User: The target is SseB protein N-terminal domain-containing protein.

Target sequence: MDRDDNRKMDEGLQGNEKIEQAIRELQQAPSGEELAHTLTVVRRRMKEGGQFIVAVEPPRGDGKIQIQAIQTADGQQWWAAFTSFEEELKGSGSVMSTFLSDMEKLFTAALGTEGINGVIVNPWNRTLMMDKNLIQIVLGNQHS

Starting binder: QSGLTFEVSGFRPVSEVEFRDSSGRTARLRKFEATLSYRDEDLDGEERTSRVSFYVYLSYTPPQ

Predicted starting complex, target first:
Amino acid sequence: MDRDDNRKMDEGLQGNEKIEQAIRELQQAPSGEELAHTLTVVRRRMKEGGQFIVAVEPPRGDGKIQIQAIQTADGQQWWAAFTSFEEELKGSGSVMSTFLSDMEKLFTAALGTEGINGVIVNPWNRTLMMDKNLIQIVLGNQHS
Amino acid sequence: QSGLTFEVSGFRPVSEVEFRDSSGRTARLRKFEATLSYRDEDLDGEERTSRVSFYVYLSYTPPQ
């Protein structure tokens, strides 16, 4: 693999450590100020063209591609997204196919998808759950 | 320069939420509610207020 191609694949993830740091601070001392900071950091990464890693569920024989979803105890479904491959690997008992998605595109798709409640960023450690209301606020644009 | 600014009020804990992946790993989170007053200059600059929920990680319990 060409070294320049590696840098292109990593560029969308570069800077995501700022999201992880903001989430860690929110986790350590939950407050309105830390929530606002975390949302601002996510918005800034999105506007910079930042990406999340998204895992794909194994095909069920119908040919459709489905983003990995996680169910909360209340029965709500959430798409899983990851700020880094390190975070993706924390939840894996097996290898899943992954792709990089622009944060903006993933958020837009989530708003338009019936049956999911939102996106969980880093489900296993640096976790931020964004329901459709929070997603709309961070996204800012009207989805079609 | 930021196009999105927030003021947060009414921040309080509400409940705990648990989810489990297909491998049996679990995470516990505390649900918080808050009221966001915000303005997005990249959109229209109008003030909006929304009641939101957000979640804070409490623990990750690997399968035993």
């Amino acid at each position: 693999m060409d070294r320049d191609d590696n840098r292109k694949m990593d560029e969308g993830l570069q800077g995501n450590e700022k999201i992880e740091q903001a989430i860690r601070e929110l986790q350590q001392a939950p407050s309105g100020e830390e929530l606002a900071h975390t949302l601002t950091v996510v918005r800034r990464r999105m506007k910079e063209g930042g990406q999340f890693i998204v895992a794909v569920e194994p095909p069920r024989g119908d040919g459709k591609i489905q983003i990995q979803a996680i169910q909360t105890a209340d029965g709500q479904q959430w798409w899983a997204a990851f700020t880094s491959f390190e975070e993706e690997l924390k939840g894996s008992g097996s290898v899943m196919s992954t792709f990089l998605s622009d944060m903006e595109k993933l958020f837009t798709a989530a708003l338009g998808t019936e049956g999911i409640n939102g996106v969980i960023v880093n489900p296993w450690n640096r976790t931020l759950m964004m329901d459709k209301n929070l997603i709309q606020i961070v996204l800012g644009n009207q989805h079609s | 320069q930021s196009g999105l600014t927030f003021e947060v009020s009414g921040f309080r804990p509400v409940s705990e939420v648990e989810f489990r992946d297909s491998s049996g790993r679990t995470a516990r989170l505390r649900k918080f509610e808050a009221t966001l007053s915000y303005r997005d200059e990249d959109l229209d600059g109008e003030e909006r207020t929304s009641r939101v929920s957000f979640y804070v990680y409490l623990s990750y319990t690997p399968p035993q």

Every structure and outcome here is a computed prediction, with nothing measured experimentally.

What happens with binder changes V to P at position 8, R to Y at position 25 and Y to L at position 57?

Reply: V8, in strand 1, touches target G32; R25, in strand 3, touches target G91; and Y57, in strand 4, meets target Q27 and N125. The predicted effect is strongly positive, making this design the baseline. P8 adds target E33, Y25 adds target S92 and hydrogen bonds to the G91 backbone, and L57 keeps only target N125. The new rings may fit the surface more closely, though no change can be credited alone.

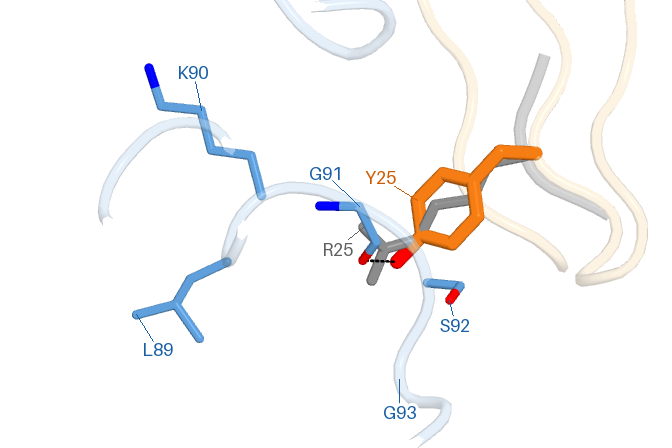
R to Y at position 25 near target G91 and S92, with the old side chain gray, the new one orange and target residues blue. Here and below, any dashes link polar atoms that lie close in one sampled model; the discussion ignores those that don't recur across predictions.

User: What about Y to Q at position 25 and D to K at position 40?

Reply: Y25 lies against target G91 and S92, and D40, in strand 3, forms a salt bridge with target R43. The pair is predicted to be highly deleterious. No reliable bound arrangement emerges, but lysine could plausibly repel that arginine.

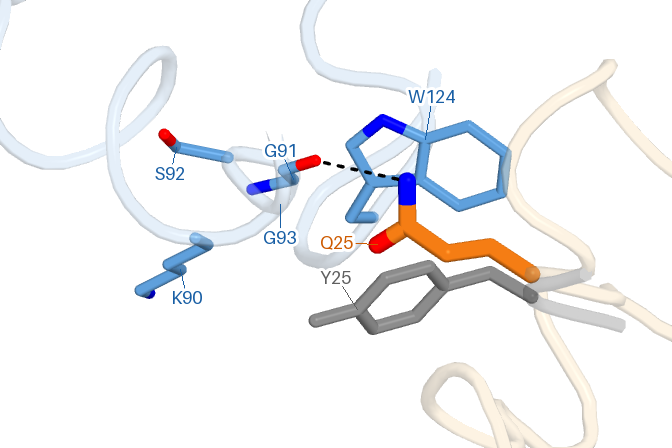
Y to Q at position 25, with target G91, S92 and W124.

User: And S to Y at position 2, F to Y at position 6 and Y to L at position 60?

Reply: Loop residue S2 contacts target R43, F6 in strand 1 rests on target A36, L39, T40 and I137, and Y60 in strand 4 meets target W124. These changes are expected to hurt greatly. The binder cannot be placed with confidence, so a hydroxyl burdening F6's largely nonpolar site is only a possible cause.

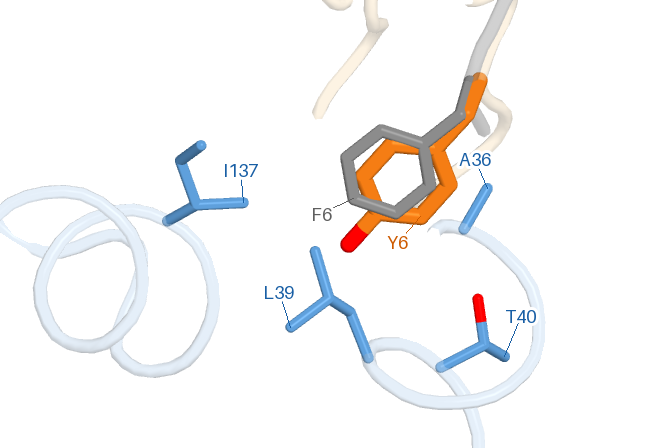
F to Y at position 6, with target A36, L39, T40 and I137.

User: How about F to M at position 6, Y to W at position 55 and V to R at position 56?

Reply: F6 covers that same patch. In strand 4, Y55 touches target M129 and V56 touches target Q27 and P30. This design is expected to be a weaker binder. W55 adds target W78, and both W55 and R56 hydrogen bond with target Q27, but M6 loses target T40 and I137. The lost packing may outweigh the gains.

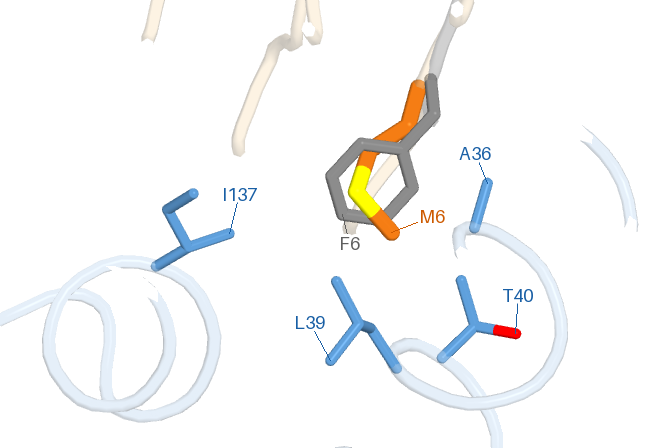
F to M at position 6, with target A36, L39, T40 and I137.

User: What do L to D at position 4 and F to S at position 19 do?

Reply: L4, in strand 1, leans on target R43, and F19, in strand 2, on target I70, T72 and I120. The predicted effect is strongly negative. D4 forms salt bridges with target R43 and K47, but binder D40 and D42 lose theirs to R43. S19 keeps only target T72. Serine probably leaves hydrophobic surface uncovered, while the new acid may just displace existing partners.

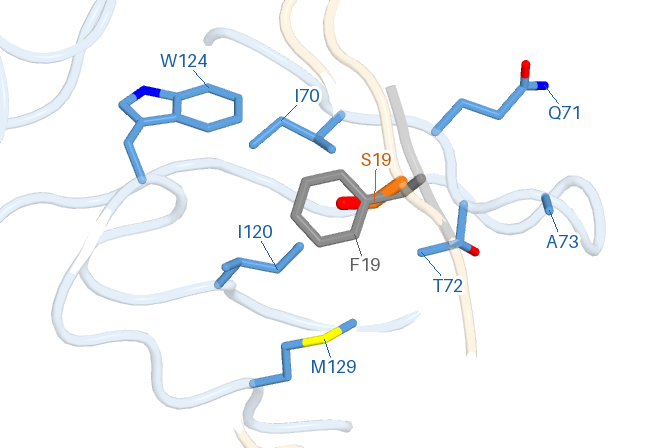
F to S at position 19, with target I70, T72 and I120.

User: And V to E at position 17 with F to Y at position 32?

Reply: V17, in strand 2, has no stable target contact, while F32, in strand 3, touches target P30. The pair is predicted to be beneficial and joins the baseline. E17 still has no stable partner and Y32 still touches target P30, so the contacts leave the gain unexplained.

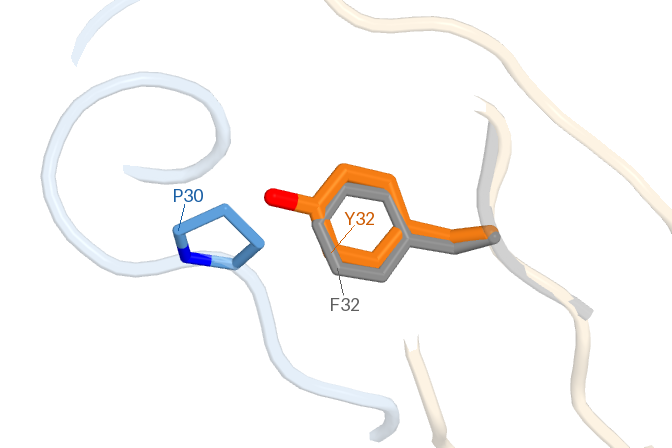
F to Y at position 32, with target P30.

User: What about P to D at position 8, Y to F at position 25 and L to Y at position 43?

Reply: P8 sits on target G32 and E33, Y25 now rests on target S92, and loop residue L43 grazes target N141 and H143. This design is expected to be a much weaker binder. D8 loses its contacts, F25 meets target W124 instead, and Y43 lies against target N141. Aspartate may be unwelcome beside the target's acidic E33, though the missing tyrosine hydroxyl could also matter.

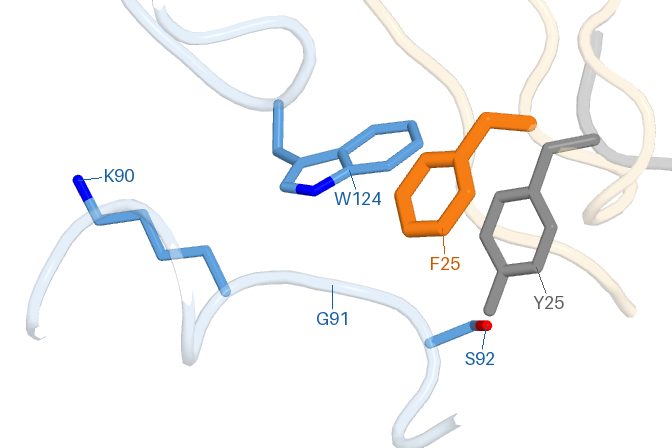
Y to F at position 25, with target G91, S92 and W124.

User: How do F to R at position 11, P to K at position 13 and S to N at position 22 fare?

Reply: Loop residue F11 covers target P30, S31 and G32; P13 in strand 2 and S22 in a loop lack stable contacts. The changes are expected to hurt. Neither R11 nor K13 holds the target, and N22 only brushes target Q71 and A73. Losing the ring against the target's proline is a plausible cause.

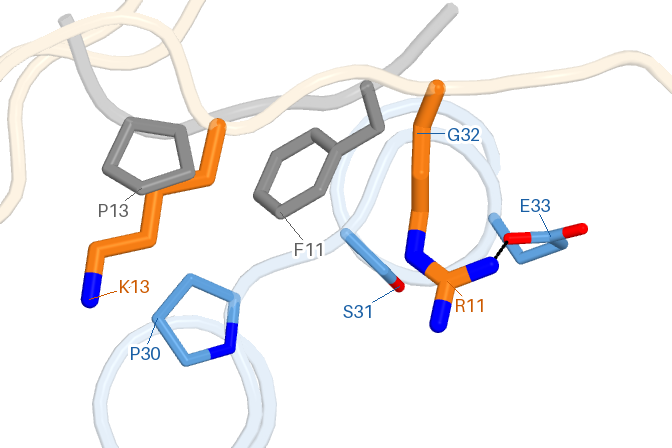
F to R at position 11 and P to K at position 13, with target P30 through E33.

User: And Y to T at position 25, D to T at position 42 and V to T at position 56?

Reply: Y25 touches target S92, loop residue D42 pairs with target R43, and V56 touches target Q27. The set is predicted to be highly deleterious. The binder shifts, with T25 on target G91, T42 unpartnered and T56 hydrogen bonded to the target M129 backbone. Both salt bridges to target R43 and the hydrogen bonds to target N133 disappear, which likely costs more than the new contacts return.

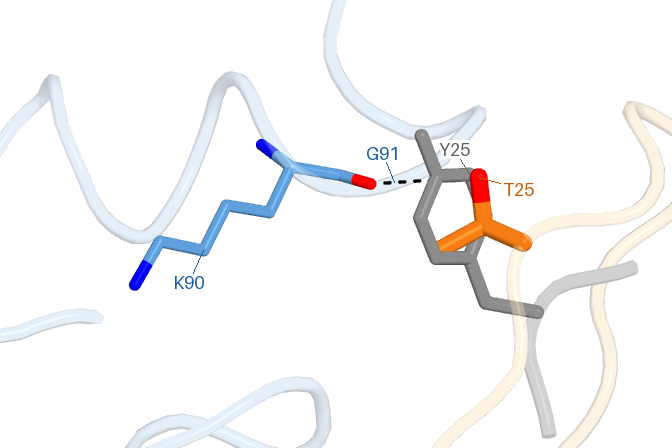
Y to T at position 25 near target K90 and G91, with the old binder overlaid on the new pose.

User: What about Q to N at position 1, S to E at position 50 and Y to V at position 60?

Reply: Terminal Q1 has no stable contact, S50 in strand 4 hydrogen bonds to target N133, and Y60 touches target W124. The set is predicted to be highly beneficial and enters the baseline. N1 grazes target R44 and K47, E50 lies against target I137, and V60 keeps target W124. Binder S2 also engages target T40 and R43. Glutamate's longer reach and a better seated terminus may both contribute.

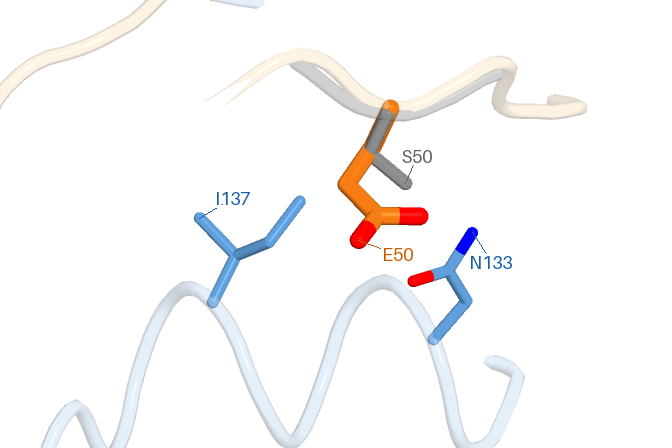
S to E at position 50, with target N133 and I137.

User: What follows from Y to A at position 32, L to V at position 36 and L to Q at position 43?

Reply: Y32 rests on target P30, L36 in strand 3 skims target G32, L35, L39 and I137, and L43 skims target G140 and N141. The predicted effect is strongly negative. A32 loses contact, V36 brushes only target I137, and Q43 settles against target N141. The smaller side chains at 32 and 36 probably leave gaps.

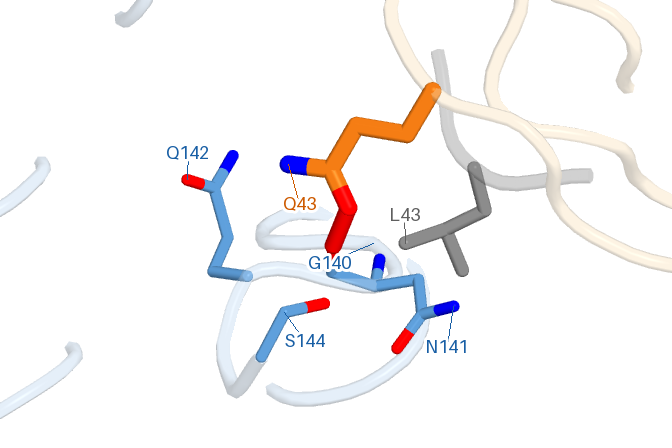
L to Q at position 43, with target G140 and N141.

User: And G to N at position 3, L to K at position 4 and P to D at position 8?

Reply: Loop residue G3 grazes target R43 and K47, L4 leans on target R43, and P8 meets target G32 and E33. This design is expected to be a much weaker binder. None of the new residues holds a contact, and binder S2 loses target T40 and R43. Like charges near target R43 and E33 may push this stretch away.

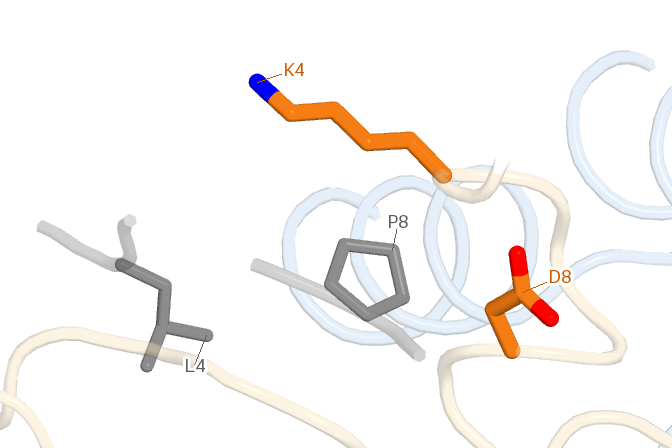
P to D at position 8 and L to K at position 4, with the old binder overlaid on the new pose.

User: How about F to I at position 11, F to S at position 19 and Y to I at position 38?

Reply: F11 touches target P30 and S31, F19 spans a target patch including I70, I120, P123, W124 and M129, and Y38 in strand 3 meets target I137. The predicted effect is negative. Both isoleucines keep their contacts, but S19 only skims its site, and binder D40 and D42 lose their bridges to target R43. Again, serine seems too small and polar for this patch.

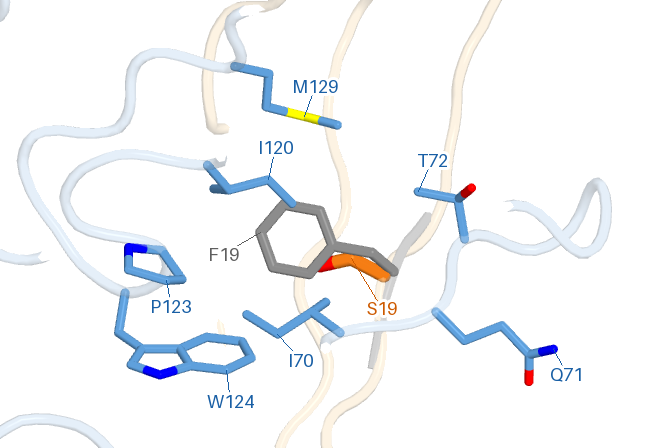
F to S at position 19, with target I70, I120, W124 and M129.

User: What about P to L at position 8, D to L at position 40 and D to Y at position 42?

Reply: P8 touches target G32 and E33, D40 pairs with target R43, and D42 with target R43 and K47. The changes are expected to hurt greatly. No dependable complex is predicted, possibly because both acids facing these basic residues are gone.

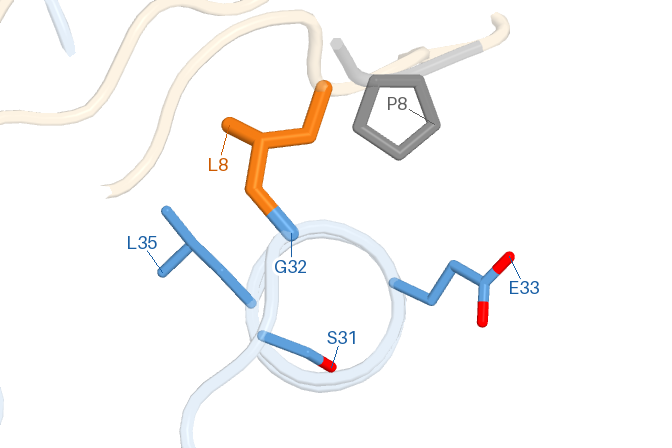
P to L at position 8, with target G32 and E33.

User: And F to I at position 11, L to N at position 57 and V to Y at position 60?

Reply: F11 meets target P30 and S31, L57 target N125 and T127, and V60 target W124. The set is predicted to be deleterious. I11 and Y60 keep those partners, and N57 hydrogen bonds to target Q27 and T127. However, binder F6 loses target I137 and binder P8 loses target G32. The polar gains may not repay the lost packing.

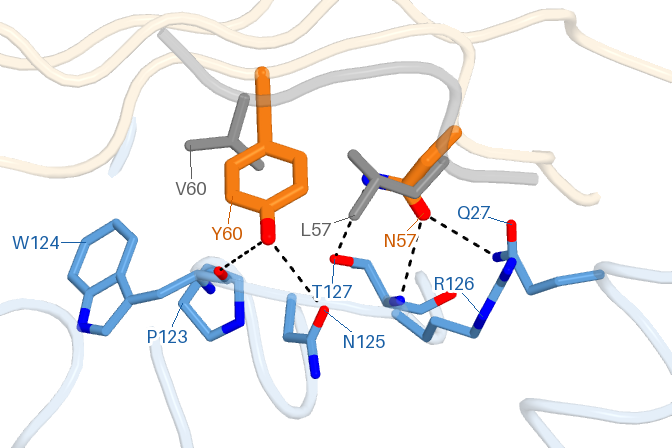
L to N at position 57 and V to Y at position 60, with target Q27, W124, N125 and T127.

User: What do E to G at position 18 and F to Y at position 54 do?

Reply: E18, in strand 2, makes a backbone-to-backbone hydrogen bond with target A73, and F54, in strand 4, rests on target L26 and L35. The pair is predicted to be neutral, so the baseline stays. G18 keeps the bond, which needs no side chain. Y54 keeps the packing and adds a hydrogen bond to the target S31 backbone. The preserved contacts probably explain the tolerance.

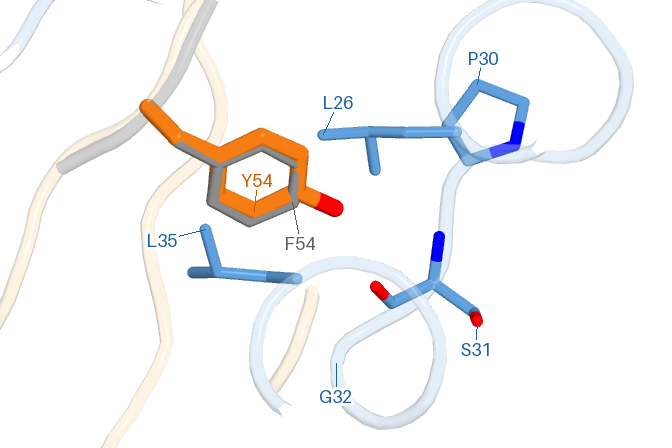
F to Y at position 54, with target L26, S31 and L35.

User: Which design is best overall, and what does this target want?

Reply: The best carries N1, P8, E17, Y25, Y32, E50, L57 and V60, and is expected to be a much stronger binder than the start, with a confidently predicted interface.

Its sequence: NSGLTFEPSGFRPVSEEEFRDSSGYTARLRKYEATLSYRDEDLDGEERTERVSFYVLLSVTPPQ

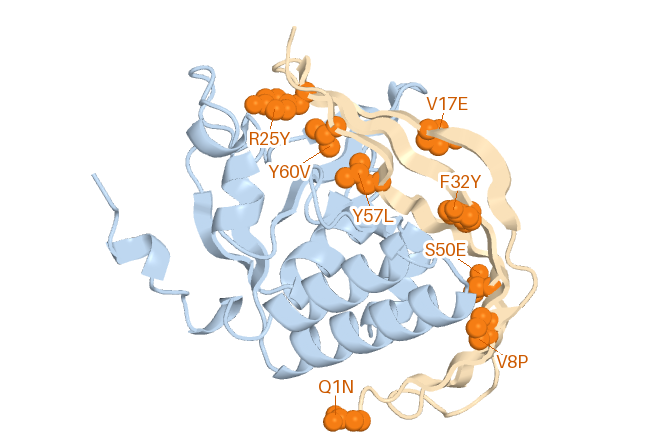
The final complex, with the target pale blue, the binder pale orange and side chains that differ from the start as orange spheres.

Because the changes come in groups, preferences at single positions are inferences. The predictions favor broad nonpolar packing: binder F6 on target A36, L39 and I137, binder F19 on the target patch around I70 and I120, and an aromatic at 54 on target L26 and L35. They also favor aromatics at 11 and 32 around target P30, proline at 8 against target G32 and E33, and tyrosine at 25 by target G91 and S92.

Near target R43 and K47, they favor acids at 40 and 42 alongside binder S2 and L4. Along strand 4, they favor glutamate at 50 against target I137 and aliphatic side chains at 56, 57 and 60.

They disfavor positive charge near target R43, negative charge near target E33, shrinking the aromatics at 6, 19, 25 or 32, and trading established packing or salt bridges for new hydrogen bonds.